# Side-chain swaps in a minibinder against a polyribonucleotide nucleotidyltransferase S1 domain

The target is the S1 motif domain of polyribonucleotide nucleotidyltransferase from Nostoc punctiforme. Its binding site is a largely hydrophobic patch of strands, loops and a short helix, bordered by charged side chains. Every structure and every effect on binding described here is computed, not measured.

Target sequence: GDVYAGRITRIIPIGAFVEFLPGKEGMIHISQLADYRVGKVEDEVAVGDEVIIKVREIDNKGRINLTRL

Starting 77-residue minibinder: SNLEKKMKAFFKSAVEKGFDQVPDKEDEILKEFVISMIDYMIDDDDKELKKELKKAVKKDPSAVRKLFKEVVKEHNQ

Predicted starting complex, target first:
Amino acid sequence: GDVYAGRITRIIPIGAFVEFLPGKEGMIHISQLADYRVGKVEDEVAVGDEVIIKVREIDNKGRINLTRL
Amino acid sequence: SNLEKKMKAFFKSAVEKGFDQVPDKEDEILKEFVISMIDYMIDDDDKELKKELKKAVKKDPSAVRKLFKEVVKEHNQ
């Protein structure tokens, strides 16, 4: 899939939301933040961080799942 | 039970979509993690389902952790 530069907009226990195009938001699941086991999302990223991500999947509800791997 | 079946179906759907990390830490951390999954993955239209599943994880987080681990294991077979 396509690679985007995005910005972290919100952090929740299971992942981090990223705006990667105007009006387009997806989420990086905690397992997709690093190639090692991440215990807490906030240990790896913070709101406002720029991240490079790729779209993993768009589900049947239109939720965009992202990866940093 | 019917509630166990609903929770198992929820975890099956979540794991299929890549939400397959089970917290190893305290029951409080598991509760927060699973509640976050429920809020993210179940539409607000299904408020009663959300409420039921959240109540189940609050009532017996150990049982929910065991069920979540079982679903992840089954998915990987």

At the start, binder Phe19, Phe33, Ser36, Met37 and Tyr40 gather around target Ile14 and between them also cover target Pro13, Phe17, Met27, His29 and Ile30. Binder Gln21, Val22 and Asp24 engage target Arg37, while binder Tyr40 and Met41 form backbone hydrogen bonds to target Arg63. All swaps are in the binder, and each design is built on and compared with the best design so far.

1. Q21D is expected to hurt binding. Gln21, in a binder loop, lies against target Ile30 and Arg37 and hydrogen-bonds to the backbone of target Val38. With aspartate, the binder cannot be placed reliably. The shorter, charged side chain may be unable to keep these contacts.

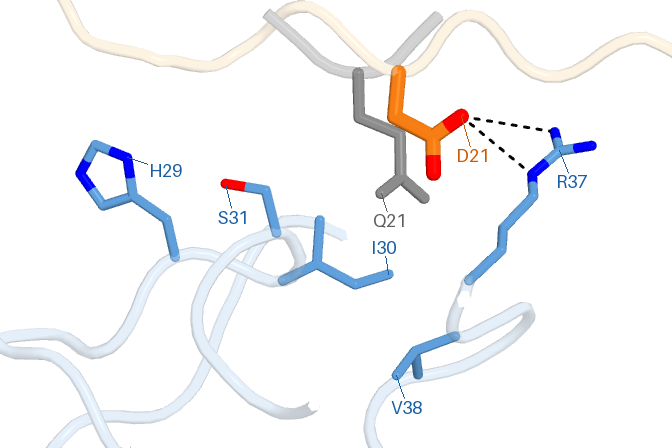
Q21D beside target Ile30, Arg37 and Val38, with the old side chain gray, the new one orange and target residues blue. Dashes in these pictures mark polar contacts in a single prediction; a bond that most other predictions lack is treated as absent in the text.

2. Q21F+F33Y is also expected to hurt. Binder Phe21 touches target His29, Ile30 and Arg37 but lacks the Val38 hydrogen bond. In binder helix 2, Tyr33 keeps target Ile14 and bonds to His29, but gives up Pro13 and Ile30. Binder Phe19 also leaves target Ile14. Either swap could be responsible.

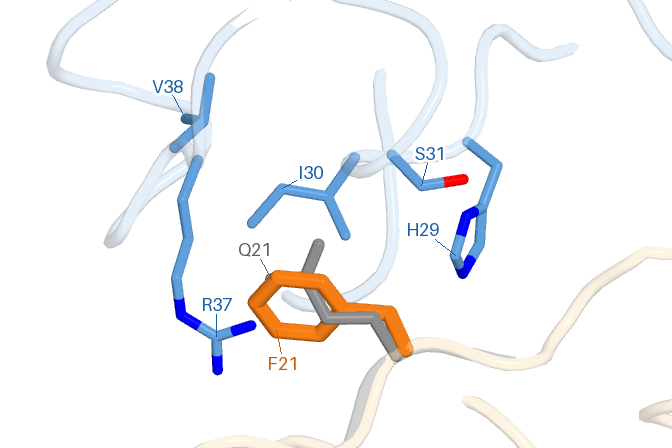
Q21F with target His29, Ile30, Arg37 and Val38.

3. G18E is expected to make little difference and is not kept. Binder loop residue Gly18 only grazes target His29 and Ser31. Glutamate forms a salt bridge with target Arg56 but sits near target Glu57, so attraction and repulsion may cancel.

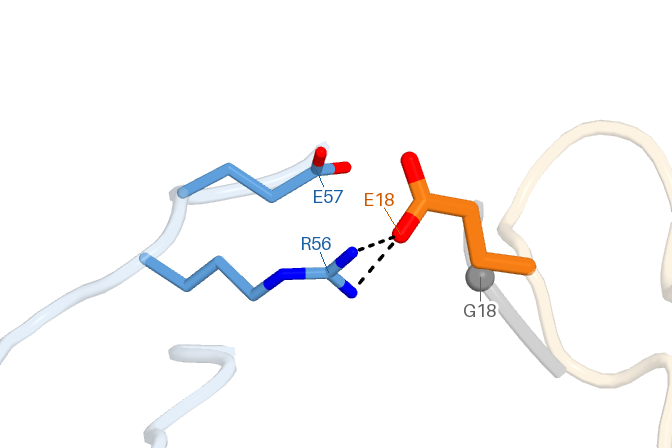
G18E with target Arg56 and Glu57.

4. Q21Y is expected to help greatly and is carried forward. Like glutamine, binder Tyr21 rests against target Ile30 and Arg37 and hydrogen-bonds to the Val38 backbone. The partners are unchanged, so the gain plausibly comes from a broader, more rigid side chain that fills the space better while still offering a polar tip.

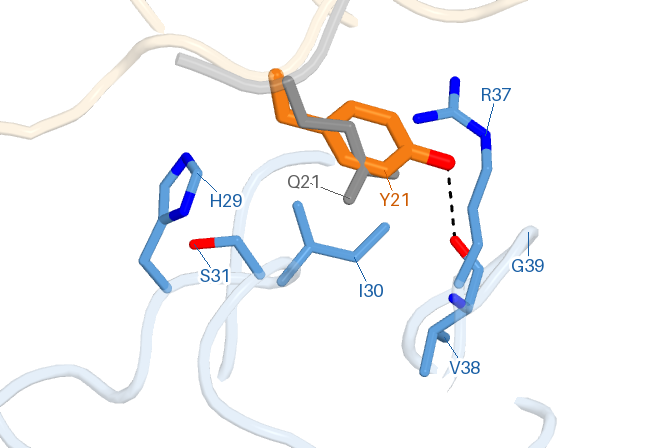
Q21Y with target Ile30, Arg37, Val38 and Gly39.

5. Together, D24E+E70K are expected to hurt. Binder loop residue Asp24 forms a salt bridge with target Arg37, which the longer glutamate only brushes. Position 70, in binder helix 4, has no lasting target contact with either side chain. The lost bridge is the visible change, but this design cannot separate the swaps.

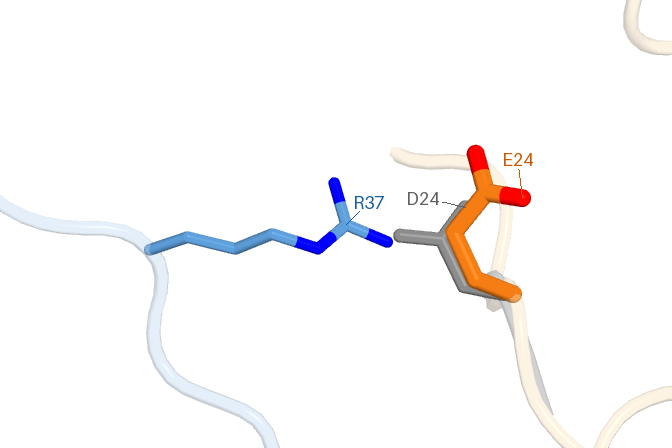
D24E with target Arg37.

6. F19Y is expected to leave binding much the same and is not adopted. Binder loop residue Phe19 contacts target Ile14, Met27 and His29. Tyrosine retains His29 and adds a hydrogen bond to target Asn65, apparently an even trade for the lost hydrophobic contact.

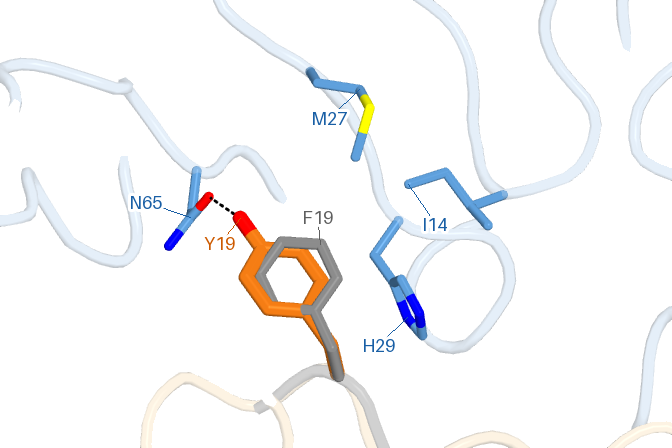
F19Y with target Ile14, Met27, His29 and Asn65.

7. V22L+Y40I is expected to hurt severely. Binder Val22 bonds to target Arg37 through its backbone, and Tyr40, in binder helix 2, spans target Ile14, Phe17, Met27 and Arg63. The swaps leave no dependable model of the complex. Isoleucine probably cannot cover the same surface as a ring, although the leucine may contribute.

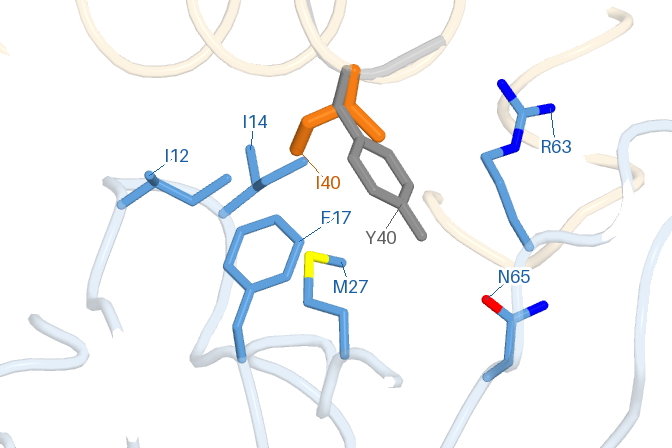
Y40I laid onto the earlier design's pose, with target Ile14, Phe17, Met27 and Arg63.

8. On its own, D24E is expected to be roughly neutral, and aspartate stays. The salt bridge with target Arg37 again fades to a glancing contact, so it appears dispensable. This points to E70K, alone or in combination, as the liability in design 5, for reasons the contacts do not reveal.

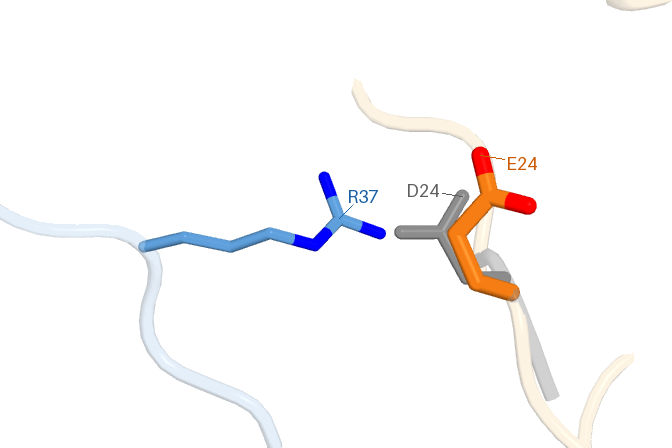
D24E beside target Arg37.

9. Y21F+M41D is expected to hurt. Binder Phe21 lies against target Ile30, Arg37 and Val38 but has no hydroxyl to bond with. In binder helix 2, Asp41 loses the backbone hydrogen bond to target Arg63 and forms no salt bridge in return. Binder Phe19 also leaves target Ile14 and Met27. Any of these losses could matter.

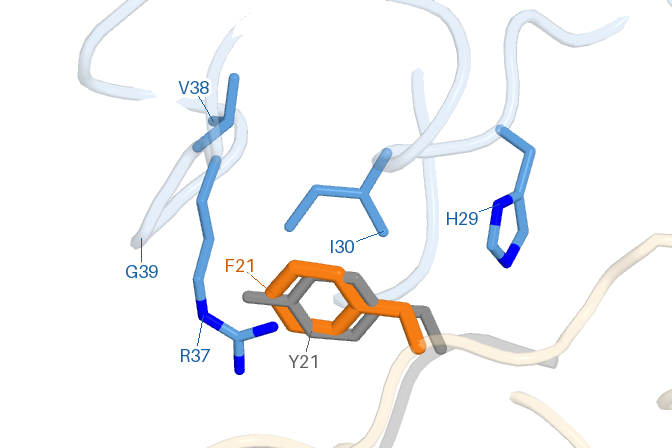
Y21F with target Ile30, Arg37 and Val38.

10. The pair S36R+I42V is expected to hurt badly. Ser36, in binder helix 2, sits against target Pro13 and Ile14, while binder loop residue Ile42 hardly reaches target Arg63. The new binder's placement is uncertain. A long, charged arginine may not fit that nonpolar spot, though its effect is not isolated.

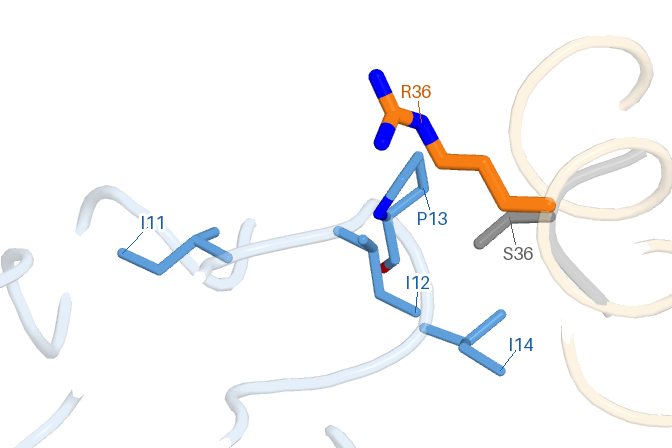
S36R laid onto the earlier design's pose, with target Ile12, Pro13 and Ile14.

11. V22E+Y40F is expected to hurt greatly. Binder Glu22 keeps the backbone bond to target Arg37, and binder Phe40 keeps tyrosine's partners. Elsewhere, binder Tyr21 gains contact with target Ser31, and binder Met41 loses its backbone bond to target Arg63. These modest changes do not readily explain so large an effect.

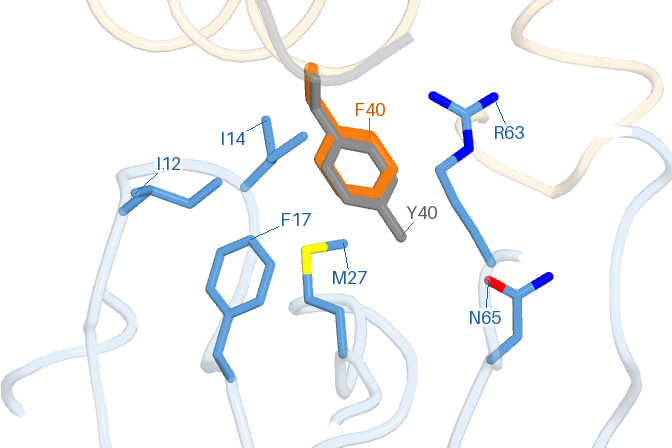
Y40F with target Ile12, Ile14, Phe17, Met27 and Arg63.

12. Y40F alone is likewise expected to hurt greatly, enough to account for design 11. The ring still meets target Ile14, Phe17, Met27 and Arg63, but binder Met41 again loses its bond to Arg63. The tyrosine hydroxyl may help position this end of the helix, although no hydrogen bond of its own to the target is evident.

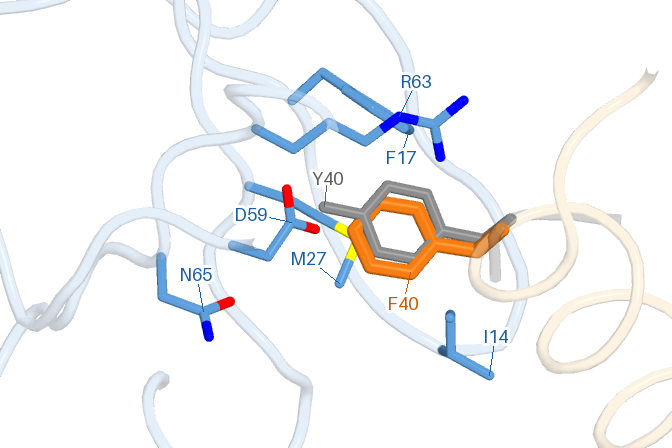
Y40F with target Phe17, Met27, Asp59, Arg63 and Asn65.

13. F33V is expected to hurt by a wide margin. Binder Phe33 covers target Pro13, Ile14 and Ile30, and with valine no trustworthy arrangement emerges. A small, branched side chain probably cannot bridge this hydrophobic surface, and it is also less suited to a helix.

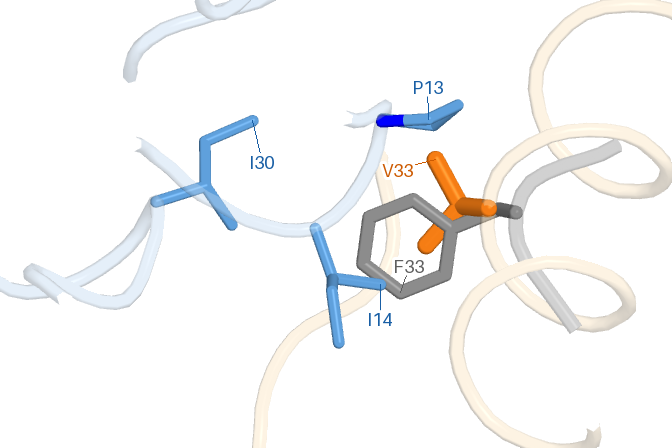
F33V with target Pro13, Ile14 and Ile30.

14. K17L+L30I is expected to help, and both swaps join Q21Y in the best design so far. Lys17, in binder helix 1, holds a positive charge near target Arg63, whereas leucine lightly skims target Arg56, Glu57, Asp59, Arg63 and Asn65. Position 30, in binder helix 2, makes no persistent target contact before or after. Binder Tyr21 gains a hydrogen bond to target Arg37. Relief of charge repulsion is a plausible reason, but neither swap can be credited alone.

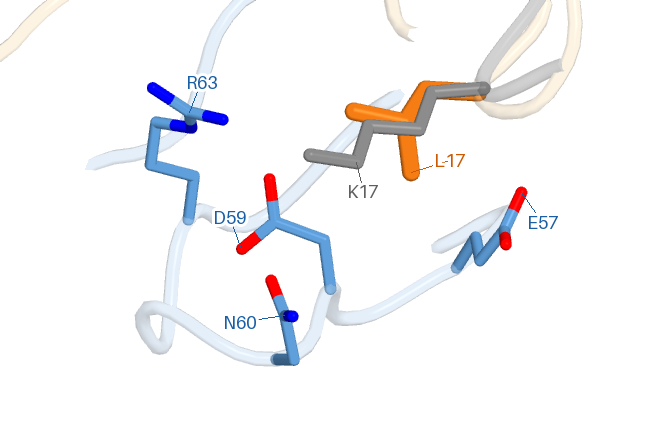
K17L with target Glu57, Asp59, Asn60 and Arg63.

15. S36F+D43E is expected to hurt severely. Beforehand, binder Ser36 adjoins target Pro13 and Ile14, and binder loop residue Asp43 forms a salt bridge with target Lys61. Afterwards, the complex cannot be modelled with confidence. As in design 10, bulk at position 36 may crowd the target loop, but a second swap again clouds the reading.

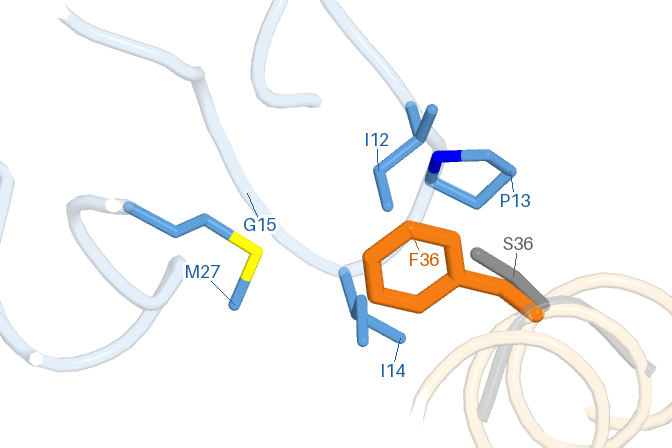
S36F laid onto the earlier design's pose, with target Pro13, Ile14 and Gly15.

16. Little change is expected from M41Q, and methionine is retained. Binder Gln41 preserves the hydrogen bond to target Arg63. That bond uses the binder's backbone, which may explain why a neutral side chain of similar length is tolerated.

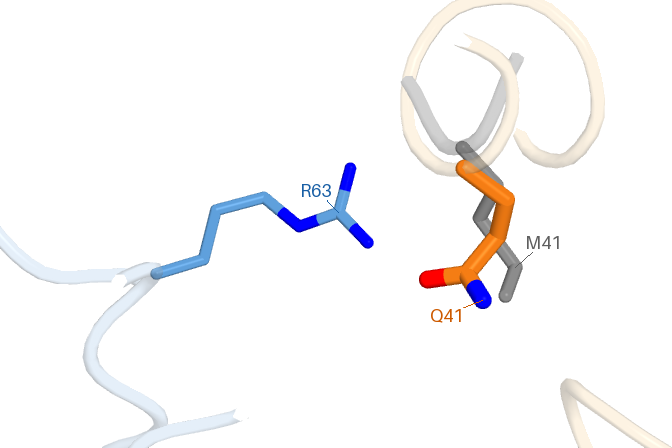
M41Q with target Arg63.

17. Y21F+P23A is expected to hurt greatly. Binder Tyr21 hydrogen-bonds to target Arg37 and Val38, while binder Pro23 has only marginal contact with Arg37. The altered binder finds no reliable position. Removing the hydroxyl and loosening the loop by replacing proline could both contribute.

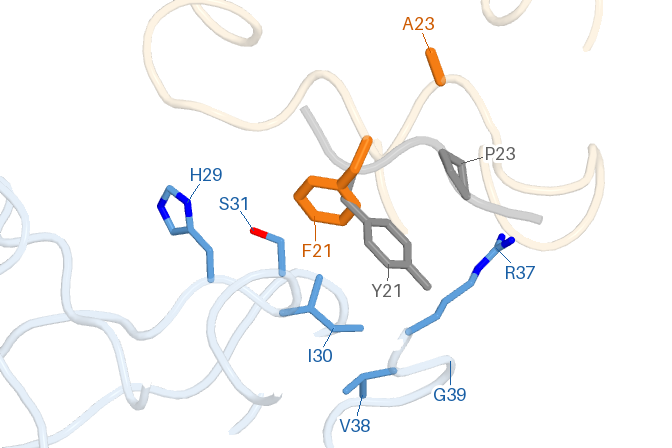
Y21F+P23A with target Ile30, Arg37 and Val38.

The best design overall is design 14, which carries K17L+Q21Y+L30I. Its interface is modelled with confidence, and it is predicted to bind far better than the starting minibinder.

Final sequence: SNLEKKMKAFFKSAVELGFDYVPDKEDEIIKEFVISMIDYMIDDDDKELKKELKKAVKKDPSAVRKLFKEVVKEHNQ

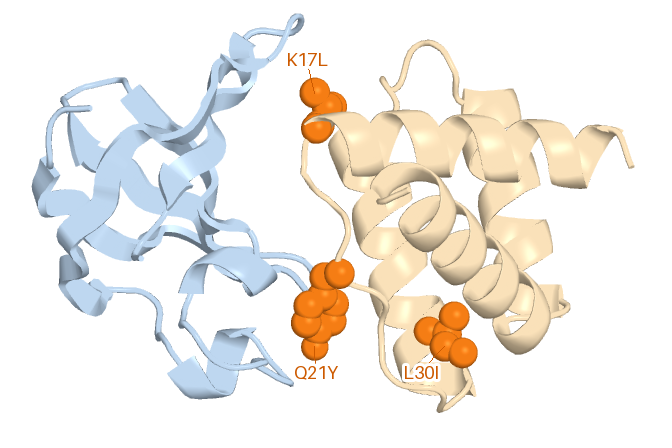
The whole final complex, with the target pale blue, the binder pale orange and side chains that differ from the start as orange spheres.

Against this target, the predictions favor aromatic side chains over the hydrophobic patch and hydrogen bonds along its rim. Binder position 21 does best with tyrosine, which contacts target Ile30 and bonds to Arg37 and the Val38 backbone. Every design with phenylalanine there fares worse, though each carries a second swap. Binder position 40 calls for tyrosine, hydroxyl included, against target Ile14, Phe17, Met27 and Arg63. Binder position 33 favors phenylalanine over target Pro13, Ile14 and Ile30, whereas position 19 accepts either ring.

The favored interface also keeps the backbone bonds from binder Val22 and Met41 to target Arg37 and Arg63, respectively, and the bridge from binder Asp43 to target Lys61. Adding a salt bridge at binder position 18 or losing one at 24 matters little. More tentatively, paired swaps favor an uncharged residue at binder position 17 and a small one at 36. The clearest things to avoid in the binder are aspartate at 21, shrinking Phe33 to valine and removing the hydroxyl of Tyr40.